Q: What surface does this nanobody cover on its target, a DUF2147 domain-containing protein?

The target sequence: MRSIIIAAALALSAFTAQAAEPIEGNWKTASGATAQIAPCGGAYCVTLKSGKHNGKQIGKMSGSGESYKGEITDPETDKTYAGSGSVSGNSLKMRGCVMAVLCKTQTWSRL

The starting nanobody: QVQLVESGGGLVQAGGSLRLACIASGRIFGVEYEAWFRQAPGKEREFVAAIDWNEDSTYYGESVKGRFTISRDNAKNTVYLQMNRLKPEDTAVYFCAAIEFLPFGDPPFYVDFFWGQGTQVTVSS

The two are predicted to dock like this:
Amino acid sequence: MRSIIIAAALALSAFTAQAAEPIEGNWKTASGATAQIAPCGGAYCVTLKSGKHNGKQIGKMSGSGESYKGEITDPETDKTYAGSGSVSGNSLKMRGCVMAVLCKTQTWSRL
Amino acid sequence: QVQLVESGGGLVQAGGSLRLACIASGRIFGVEYEAWFRQAPGKEREFVAAIDWNEDSTYYGESVKGRFTISRDNAKNTVYLQMNRLKPEDTAVYFCAAIEFLPFGDPPFYVDFFWGQGTQVTVSS
């Protein structure tokens, strides 16, 4: 009597769930709105989740760890600026520039 | 609103110098940069130089770096552009600008430009 034990190797394919990057999550913007940063097509999309522009994507950032670069869009004017983000724990410094050299930084806090 | 009036443009030979002035009046609070731009016929407006209102840091476009110097006299609310070693390619209308980064709306970077009327600079060969 040969028992065929089909061991279903549960390939624990480790969900290659990549650990969430520090930029991911919900953030309180400088204006007090909620912004969500989540993976989108190999980058991280910034989407407003409250306020006048709820549901609008206002940025797309690439990077890893604590440093990210991309574009930021002003939802009032639809103008797009070069942007960067620097994560430090529960703080995200968002920087936008015009003409590459004229810049402003805002600090967002993790919610 | 801030109001800007340029002066000092004119005709100059190549290799010469001019000094432009931009006098600011009215509401200056909220301005973060003062800058010079230029526009040659048939071309888009080009960044020339800027000065940070608060930190006096200066910034230059690549085509003018080393030849032009931006400076500010706070007592006169005046920004200057010293233009040295002028070339025919520097021929343009030069505009003074004030730049505000406003906290309005959802983030992060609402930007307003306030423009002067422009002053013509013509560099002959």

A: It covers several strands and their adjoining loops, a mix of hydrophobic and polar residues, largely through CDR3. All structures here are modeled, so every effect on binding is a prediction. Numbering runs sequentially along each chain, without an antibody scheme.

Q: The first trial makes the binder mutations E32D+P103S+F104W. E32 forms a salt bridge with target K104, while the other two have no stable partner. What happens?

A: Predicted affinity increases, and this becomes the parent sequence, the base for further mutations. D32 keeps the salt bridge, S103 meets target Q106, and W104 grazes target S31. The added contact may help, but no single mutation can be credited.

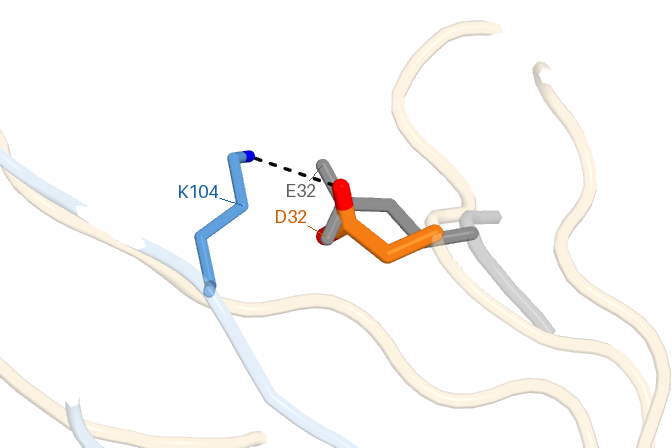
E32D beside target K104, with the old side chain gray, the new one orange and target residues blue. In every panel, a dashed line is a polar contact in that particular model; some don't hold up in repeat predictions, and the text doesn't count them.

Q: Binder Y59 rests against target V101 and L102. What does Y59W do?

A: Computed binding goes down, so Y59 stays. Tryptophan reaches the same two residues while several CDR3 contacts rearrange. The larger ring may disturb the fit without finding a new partner.

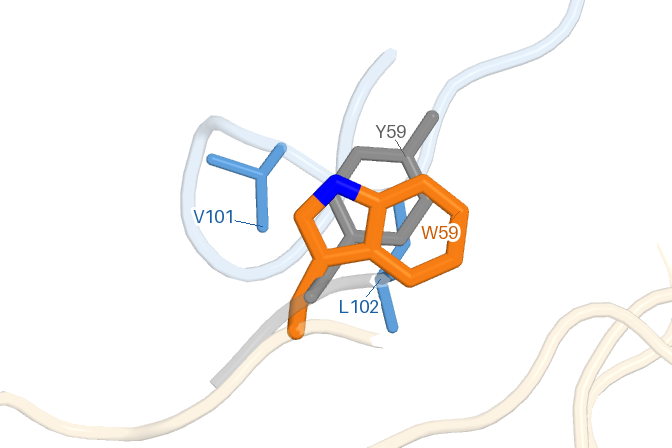
Y59W with target V101 and L102.

Q: How about F109G? That ring lies against target I72, G96 and Q106.

A: The variant is predicted to bind more weakly and is dropped. The glycine backbone hydrogen-bonds to target Y81, but the binder shifts and its P108 loses a backbone hydrogen bond to target Q106. Removing the ring probably leaves a hydrophobic patch poorly covered.

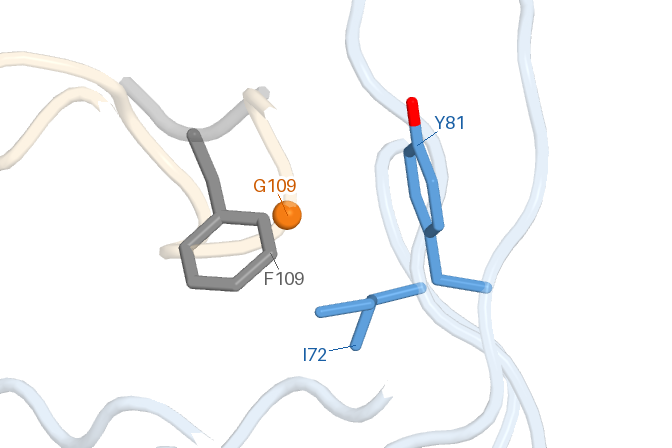
F109G near target I72 and Y81, with the old binder laid onto the new pose.

Q: And V111P, where valine touches target Y81 and V98?

A: Predicted affinity is essentially unchanged, and the parent sequence keeps valine. Proline holds on to target V98 but not Y81. New hydrogen bonds from binder D106 to target T29 and S31 may offset the losses.

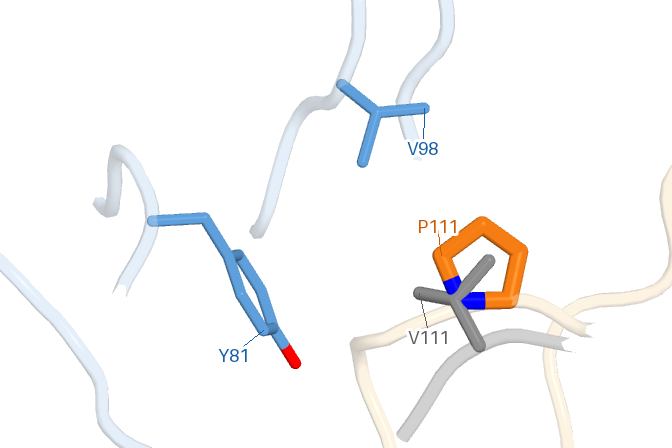
V111P with target Y81 and V98.

Q: What about D32L+F101M+P108V? D32 pairs with target K104, F101 lies on target C103 and K104, and P108 contacts target I58 and Q106.

A: Predicted affinity decreases sharply, and none is kept. The binder cannot be placed reliably, so its new contacts are unknown. Losing a charge pair, an aromatic ring and a rigid proline together could explain this, but their shares cannot be separated.

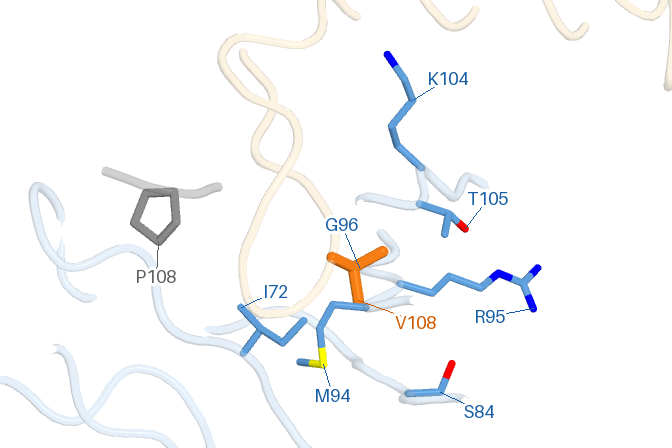
P108V laid onto the earlier pose, near target I72, M94, G96 and K104.

Q: D32Q+F113Y changes that same partner of target K104, plus a ring that grazes target V98. How does it fare?

A: The pair is expected to hurt binding and is set aside. Q32 only brushes target C103 and K104, and Y113 only brushes target V98 and M99. The missing salt bridge is the likeliest cause, though F113Y may contribute.

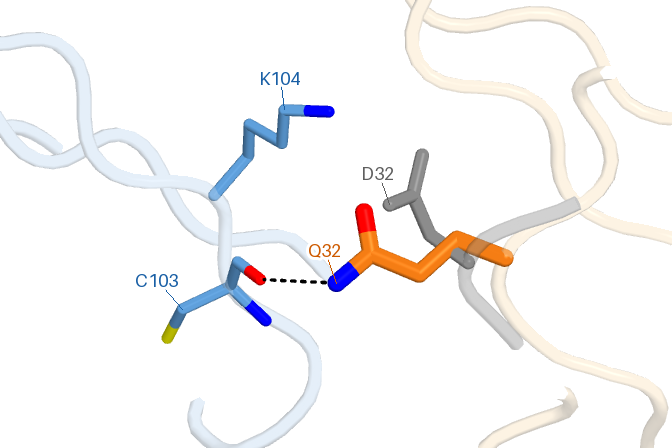
D32Q with target C103 and K104.

Q: Binder S103 sits against target Q106. Does S103Q matter?

A: Computed binding stays about level, so serine remains. Glutamine meets the same target residue, and its extra length apparently adds little.

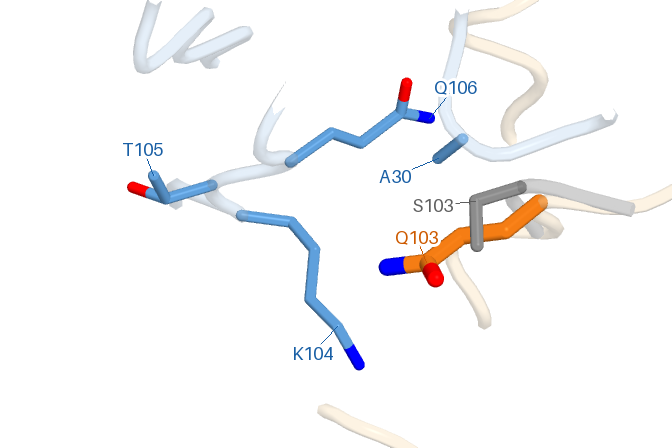
S103Q near target A30, K104, T105 and Q106.

Q: In CDR1, Y33 leans on target L102 and hydrogen-bonds to the backbone of target C103. What comes of Y33N?

A: It is predicted to diminish binding greatly, and Y33 stays. No dependable binding arrangement emerges. Asparagine is probably too short to supply both the hydrophobic contact and the hydrogen bond.

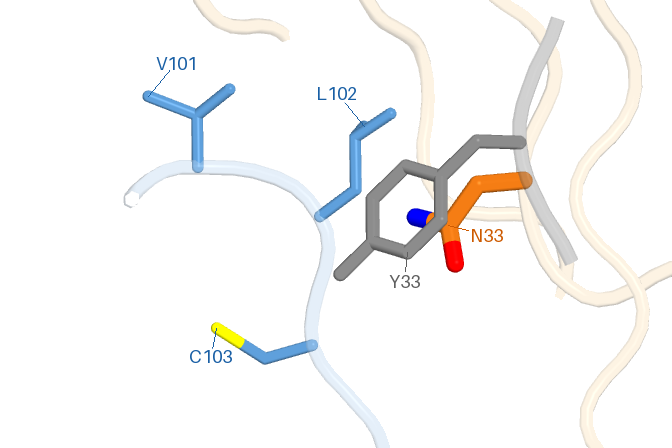
Y33N with target V101, L102 and C103.

Q: F101Y adds a hydroxyl to the ring touching target C103 and K104. What is the effect?

A: Predicted affinity decreases, so phenylalanine is retained. Tyrosine contacts target V98 and K104 and hydrogen-bonds to the backbone of target L102, but leaves C103. The new bond may not repay the cost of moving the ring and stripping water from the hydroxyl.

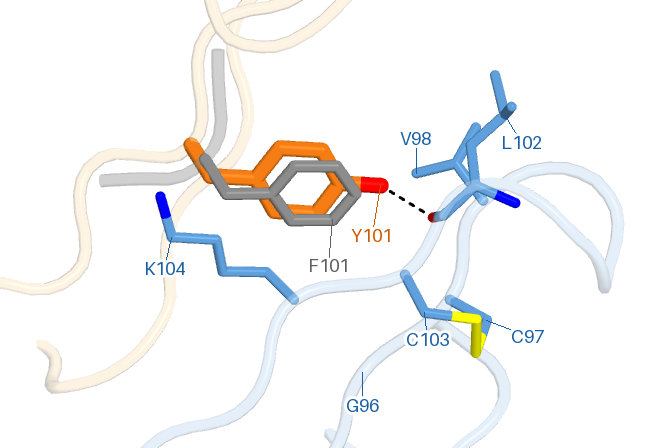
F101Y among target V98, L102, C103 and K104.

Q: What about G105L+Y110K? The G105 backbone hydrogen-bonds to target S31, and Y110 rests on target D74.

A: Together they are predicted to boost binding, and both enter the parent sequence. The binder repositions, with L105 against target I72, M94, R95 and Q106, while K110 has no lasting partner. Burying leucine on a partly hydrophobic surface is a plausible reason, although neither mutation is tried alone.

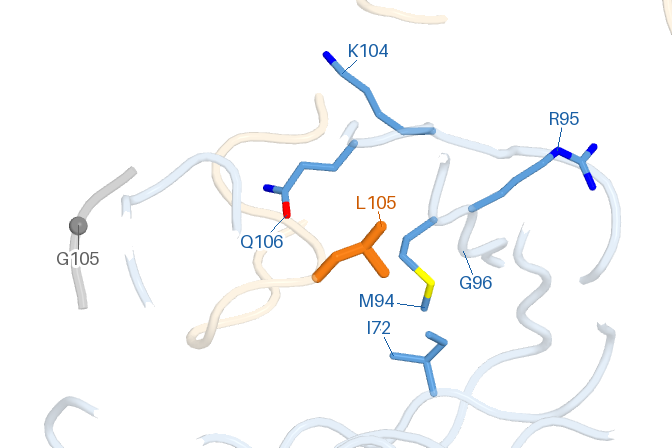
G105L near target I72, M94, R95 and Q106, with the old binder laid onto the new pose.

Q: Binder P107 now touches target L48, H53 and P75. What does P107S do?

A: Computed binding goes up by a large margin, making this the parent sequence. Serine hydrogen-bonds to target D74, and the binder moves again, restoring contacts from its F47, A50 and Y59 to target M99, L102 and V101, respectively. Binder residues 103 to 105 now hydrogen-bond to target S31, and L105 lies on target G32 and A33. A small hydroxyl and a freer backbone probably let CDR3 settle against these loops.

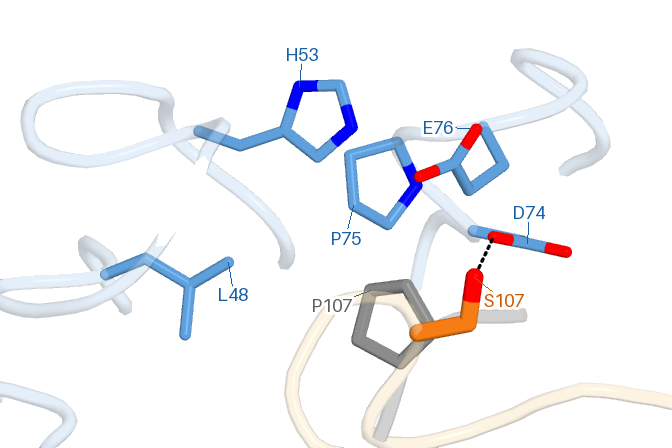
P107S with target L48, H53, D74, P75 and E76.

Q: And D106Y+S107H? D106 hydrogen-bonds to the backbone of target K52 but sits near the like-charged target E76, and S107 bonds to target D74.

A: This variant is predicted to bind far more weakly and is discarded. Y106 only skims target S31, while H107 hydrogen-bonds to target H53 and E76. Binder S103 and W104 lose their bonds to target S31, suggesting that the bulkier pair displaces the loop.

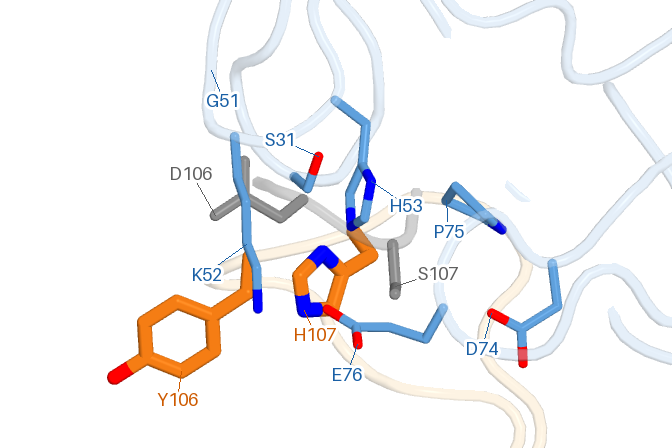
D106Y+S107H near target S31, K52, H53, D74 and E76.

Q: In E34M+N54S+V111P, only the valine has steady partners, target Y81 and V98. What is predicted?

A: Computed binding goes down steeply, so the parent sequence stands. P111 keeps both partners, and M34 and S54 gain none. Elsewhere, bonds to target S31 and the packing of binder Y33 against target C103 are lost. Contacts at the mutated positions do not explain the drop.

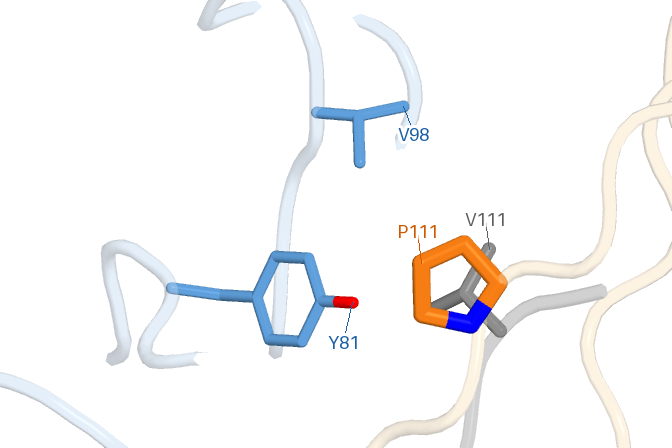
V111P beside target Y81 and V98.

Q: What if S107I alone replaces the serine bonded to target D74?

A: That is expected to hurt binding, and serine stays. Isoleucine lies against target P75 and E76, and binder K110 gains a salt bridge to target D74. These apparently fail to make up for the lost hydroxyl and a broken bond between binder S103 and target S31.

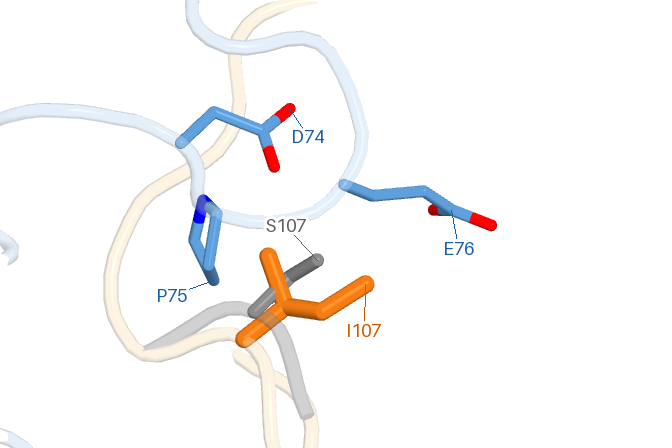
S107I with target D74, P75 and E76.

Q: D106N+V111P removes the charge near target E76, at the residue bonded to target K52, and replaces the valine on target Y81 and V98. How does that go?

A: Predicted affinity decreases markedly, and neither is adopted. P111 keeps its partners, but N106 trades the hydrogen bond for faint contacts, including target S31, G51 and K52. Aspartate may anchor the loop despite the nearby charge, though proline could share the blame.

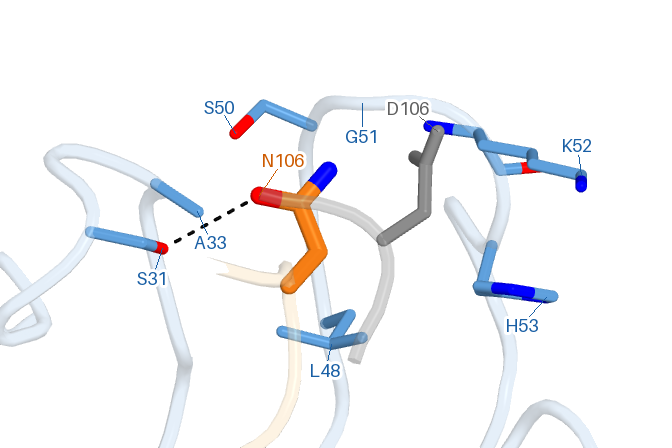
D106N near target S31, A33, L48, G51 and K52.

Q: What of E34M+V111P+F113W? E34 has no stable partner, V111 meets target Y81 and V98, and F113 also meets V98.

A: The combination is predicted to diminish binding substantially and is not kept. The mutated positions have the same partners as before, so the cause is unclear, although bonds to target S31 disappear again. V111P is neutral in an earlier parent sequence, but may be less tolerable in this one.

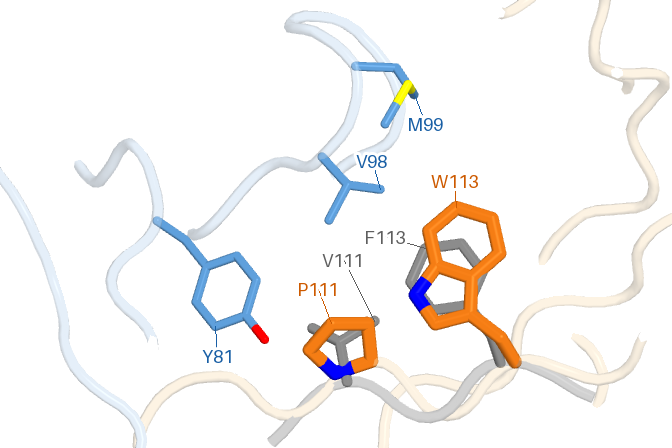
V111P+F113W with target Y81, V98 and M99.

Q: Binder Y59 covers target V101 and L102, and binder I99 grazes that leucine. What follows from Y59V+I99D?

A: The variant is predicted to bind much more weakly, leaving the parent sequence in place. Its position on the target is too uncertain to assign contacts. Removing a ring and introducing a charge beside hydrophobic residues could both be costly.

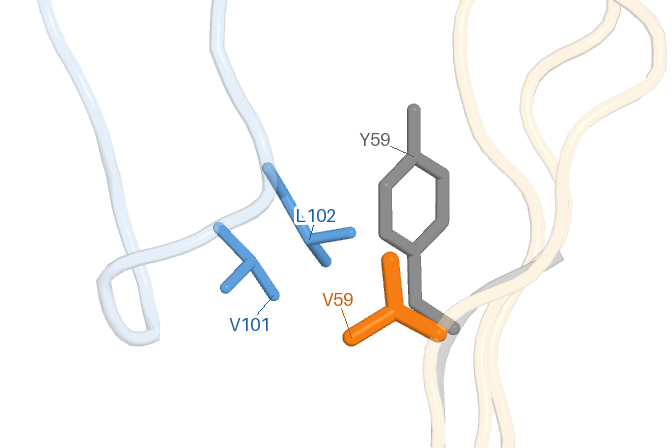
Y59V laid onto the earlier pose, beside target V101 and L102.

Q: And Y33Q+F101Y? Both original rings touch target L102 and C103, and F101 also reaches target K104.

A: Computed binding goes down sharply, so both are rejected. Q33 barely reaches target L102 and lacks the bond to target C103, while Y101 retains only target K104. Both rings likely help seat the binder on this strand, consistent with the single mutations at these positions.

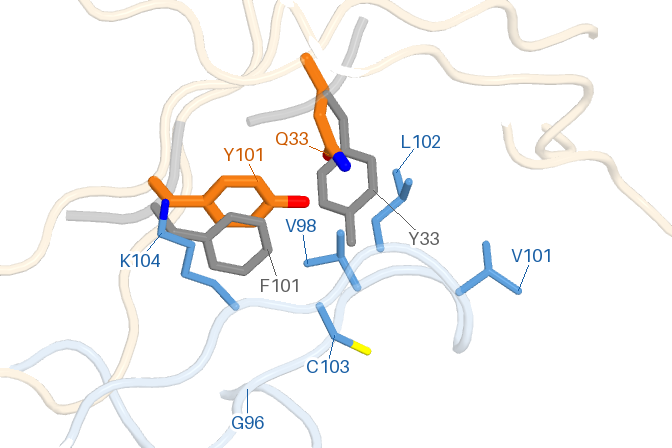
Y33Q+F101Y among target V98, V101, L102, C103 and K104.

Q: F101Y+F109Y adds hydroxyls to two rings, one on target L102, C103 and K104, the other on target I72, G96 and Q106. What happens?

A: The pair is expected to hurt binding considerably and is not carried forward. Y101 again bonds to the backbone of target L102 and leaves C103, while Y109 loses target Q106. Bonds to target S31 also break. Both sites may prefer a nonpolar ring, but F109Y is never tried alone.

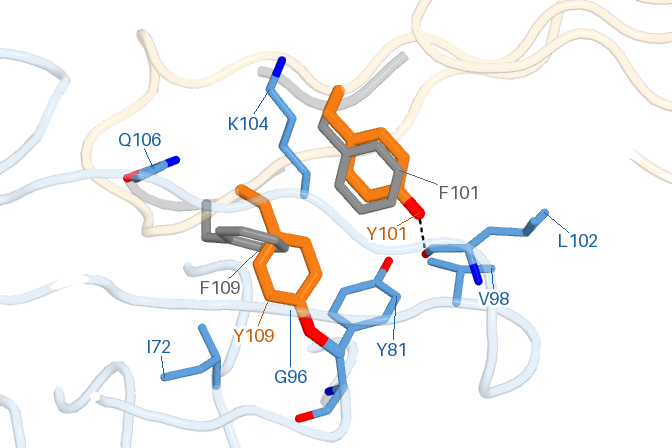
F101Y+F109Y near target I72, G96, V98, L102, K104 and Q106.

Q: Which design comes out best overall?

A: The one carrying E32D+P103S+F104W+G105L+P107S+Y110K. It is predicted to bind far more tightly than the starting nanobody, and its interface is modeled with confidence.

Its sequence: QVQLVESGGGLVQAGGSLRLACIASGRIFGVDYEAWFRQAPGKEREFVAAIDWNEDSTYYGESVKGRFTISRDNAKNTVYLQMNRLKPEDTAVYFCAAIEFLSWLDSPFKVDFFWGQGTQVTVSS

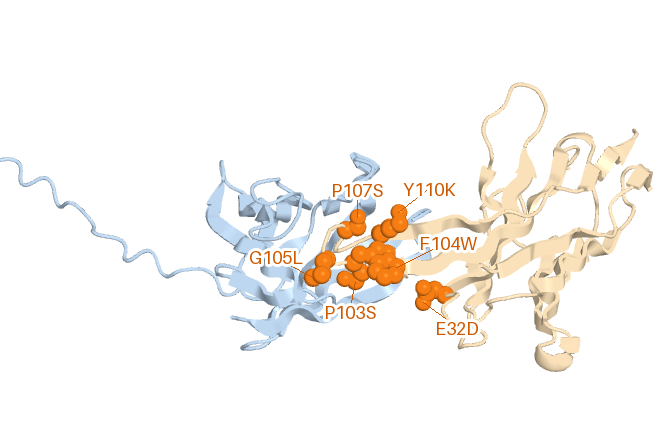
The whole final complex, with the target pale blue, the binder pale orange and side chains that differ from the start as orange spheres.

Q: So what does this target want from a binder?

A: The predictions favor aromatic and hydrophobic cover over the target stretch from V98 to K104. Binder Y33 and F101 sit on target L102 and C103, binder Y59 on target V101 and L102, and framework F37 and F47 on target M99. An acidic residue at binder position 32 pairs with target K104.

In CDR3, they favor phenylalanine at 109 against target I72 and G96, and a small hydrogen-bonding side chain at 107 for target D74, where serine gives the clearest predicted gain from one mutation. Binder D106 and the bonds from positions 103 to 105 to target S31 also appear worth preserving, though that evidence is less direct.

They argue against shrinking binder Y33 or F109, enlarging Y59, adding a hydroxyl to F101, or putting bulk at 107. Combinations that remove the acid at 32 or 106 also lower predicted affinity. A new hydrogen bond needs to be weighed against the contacts it displaces.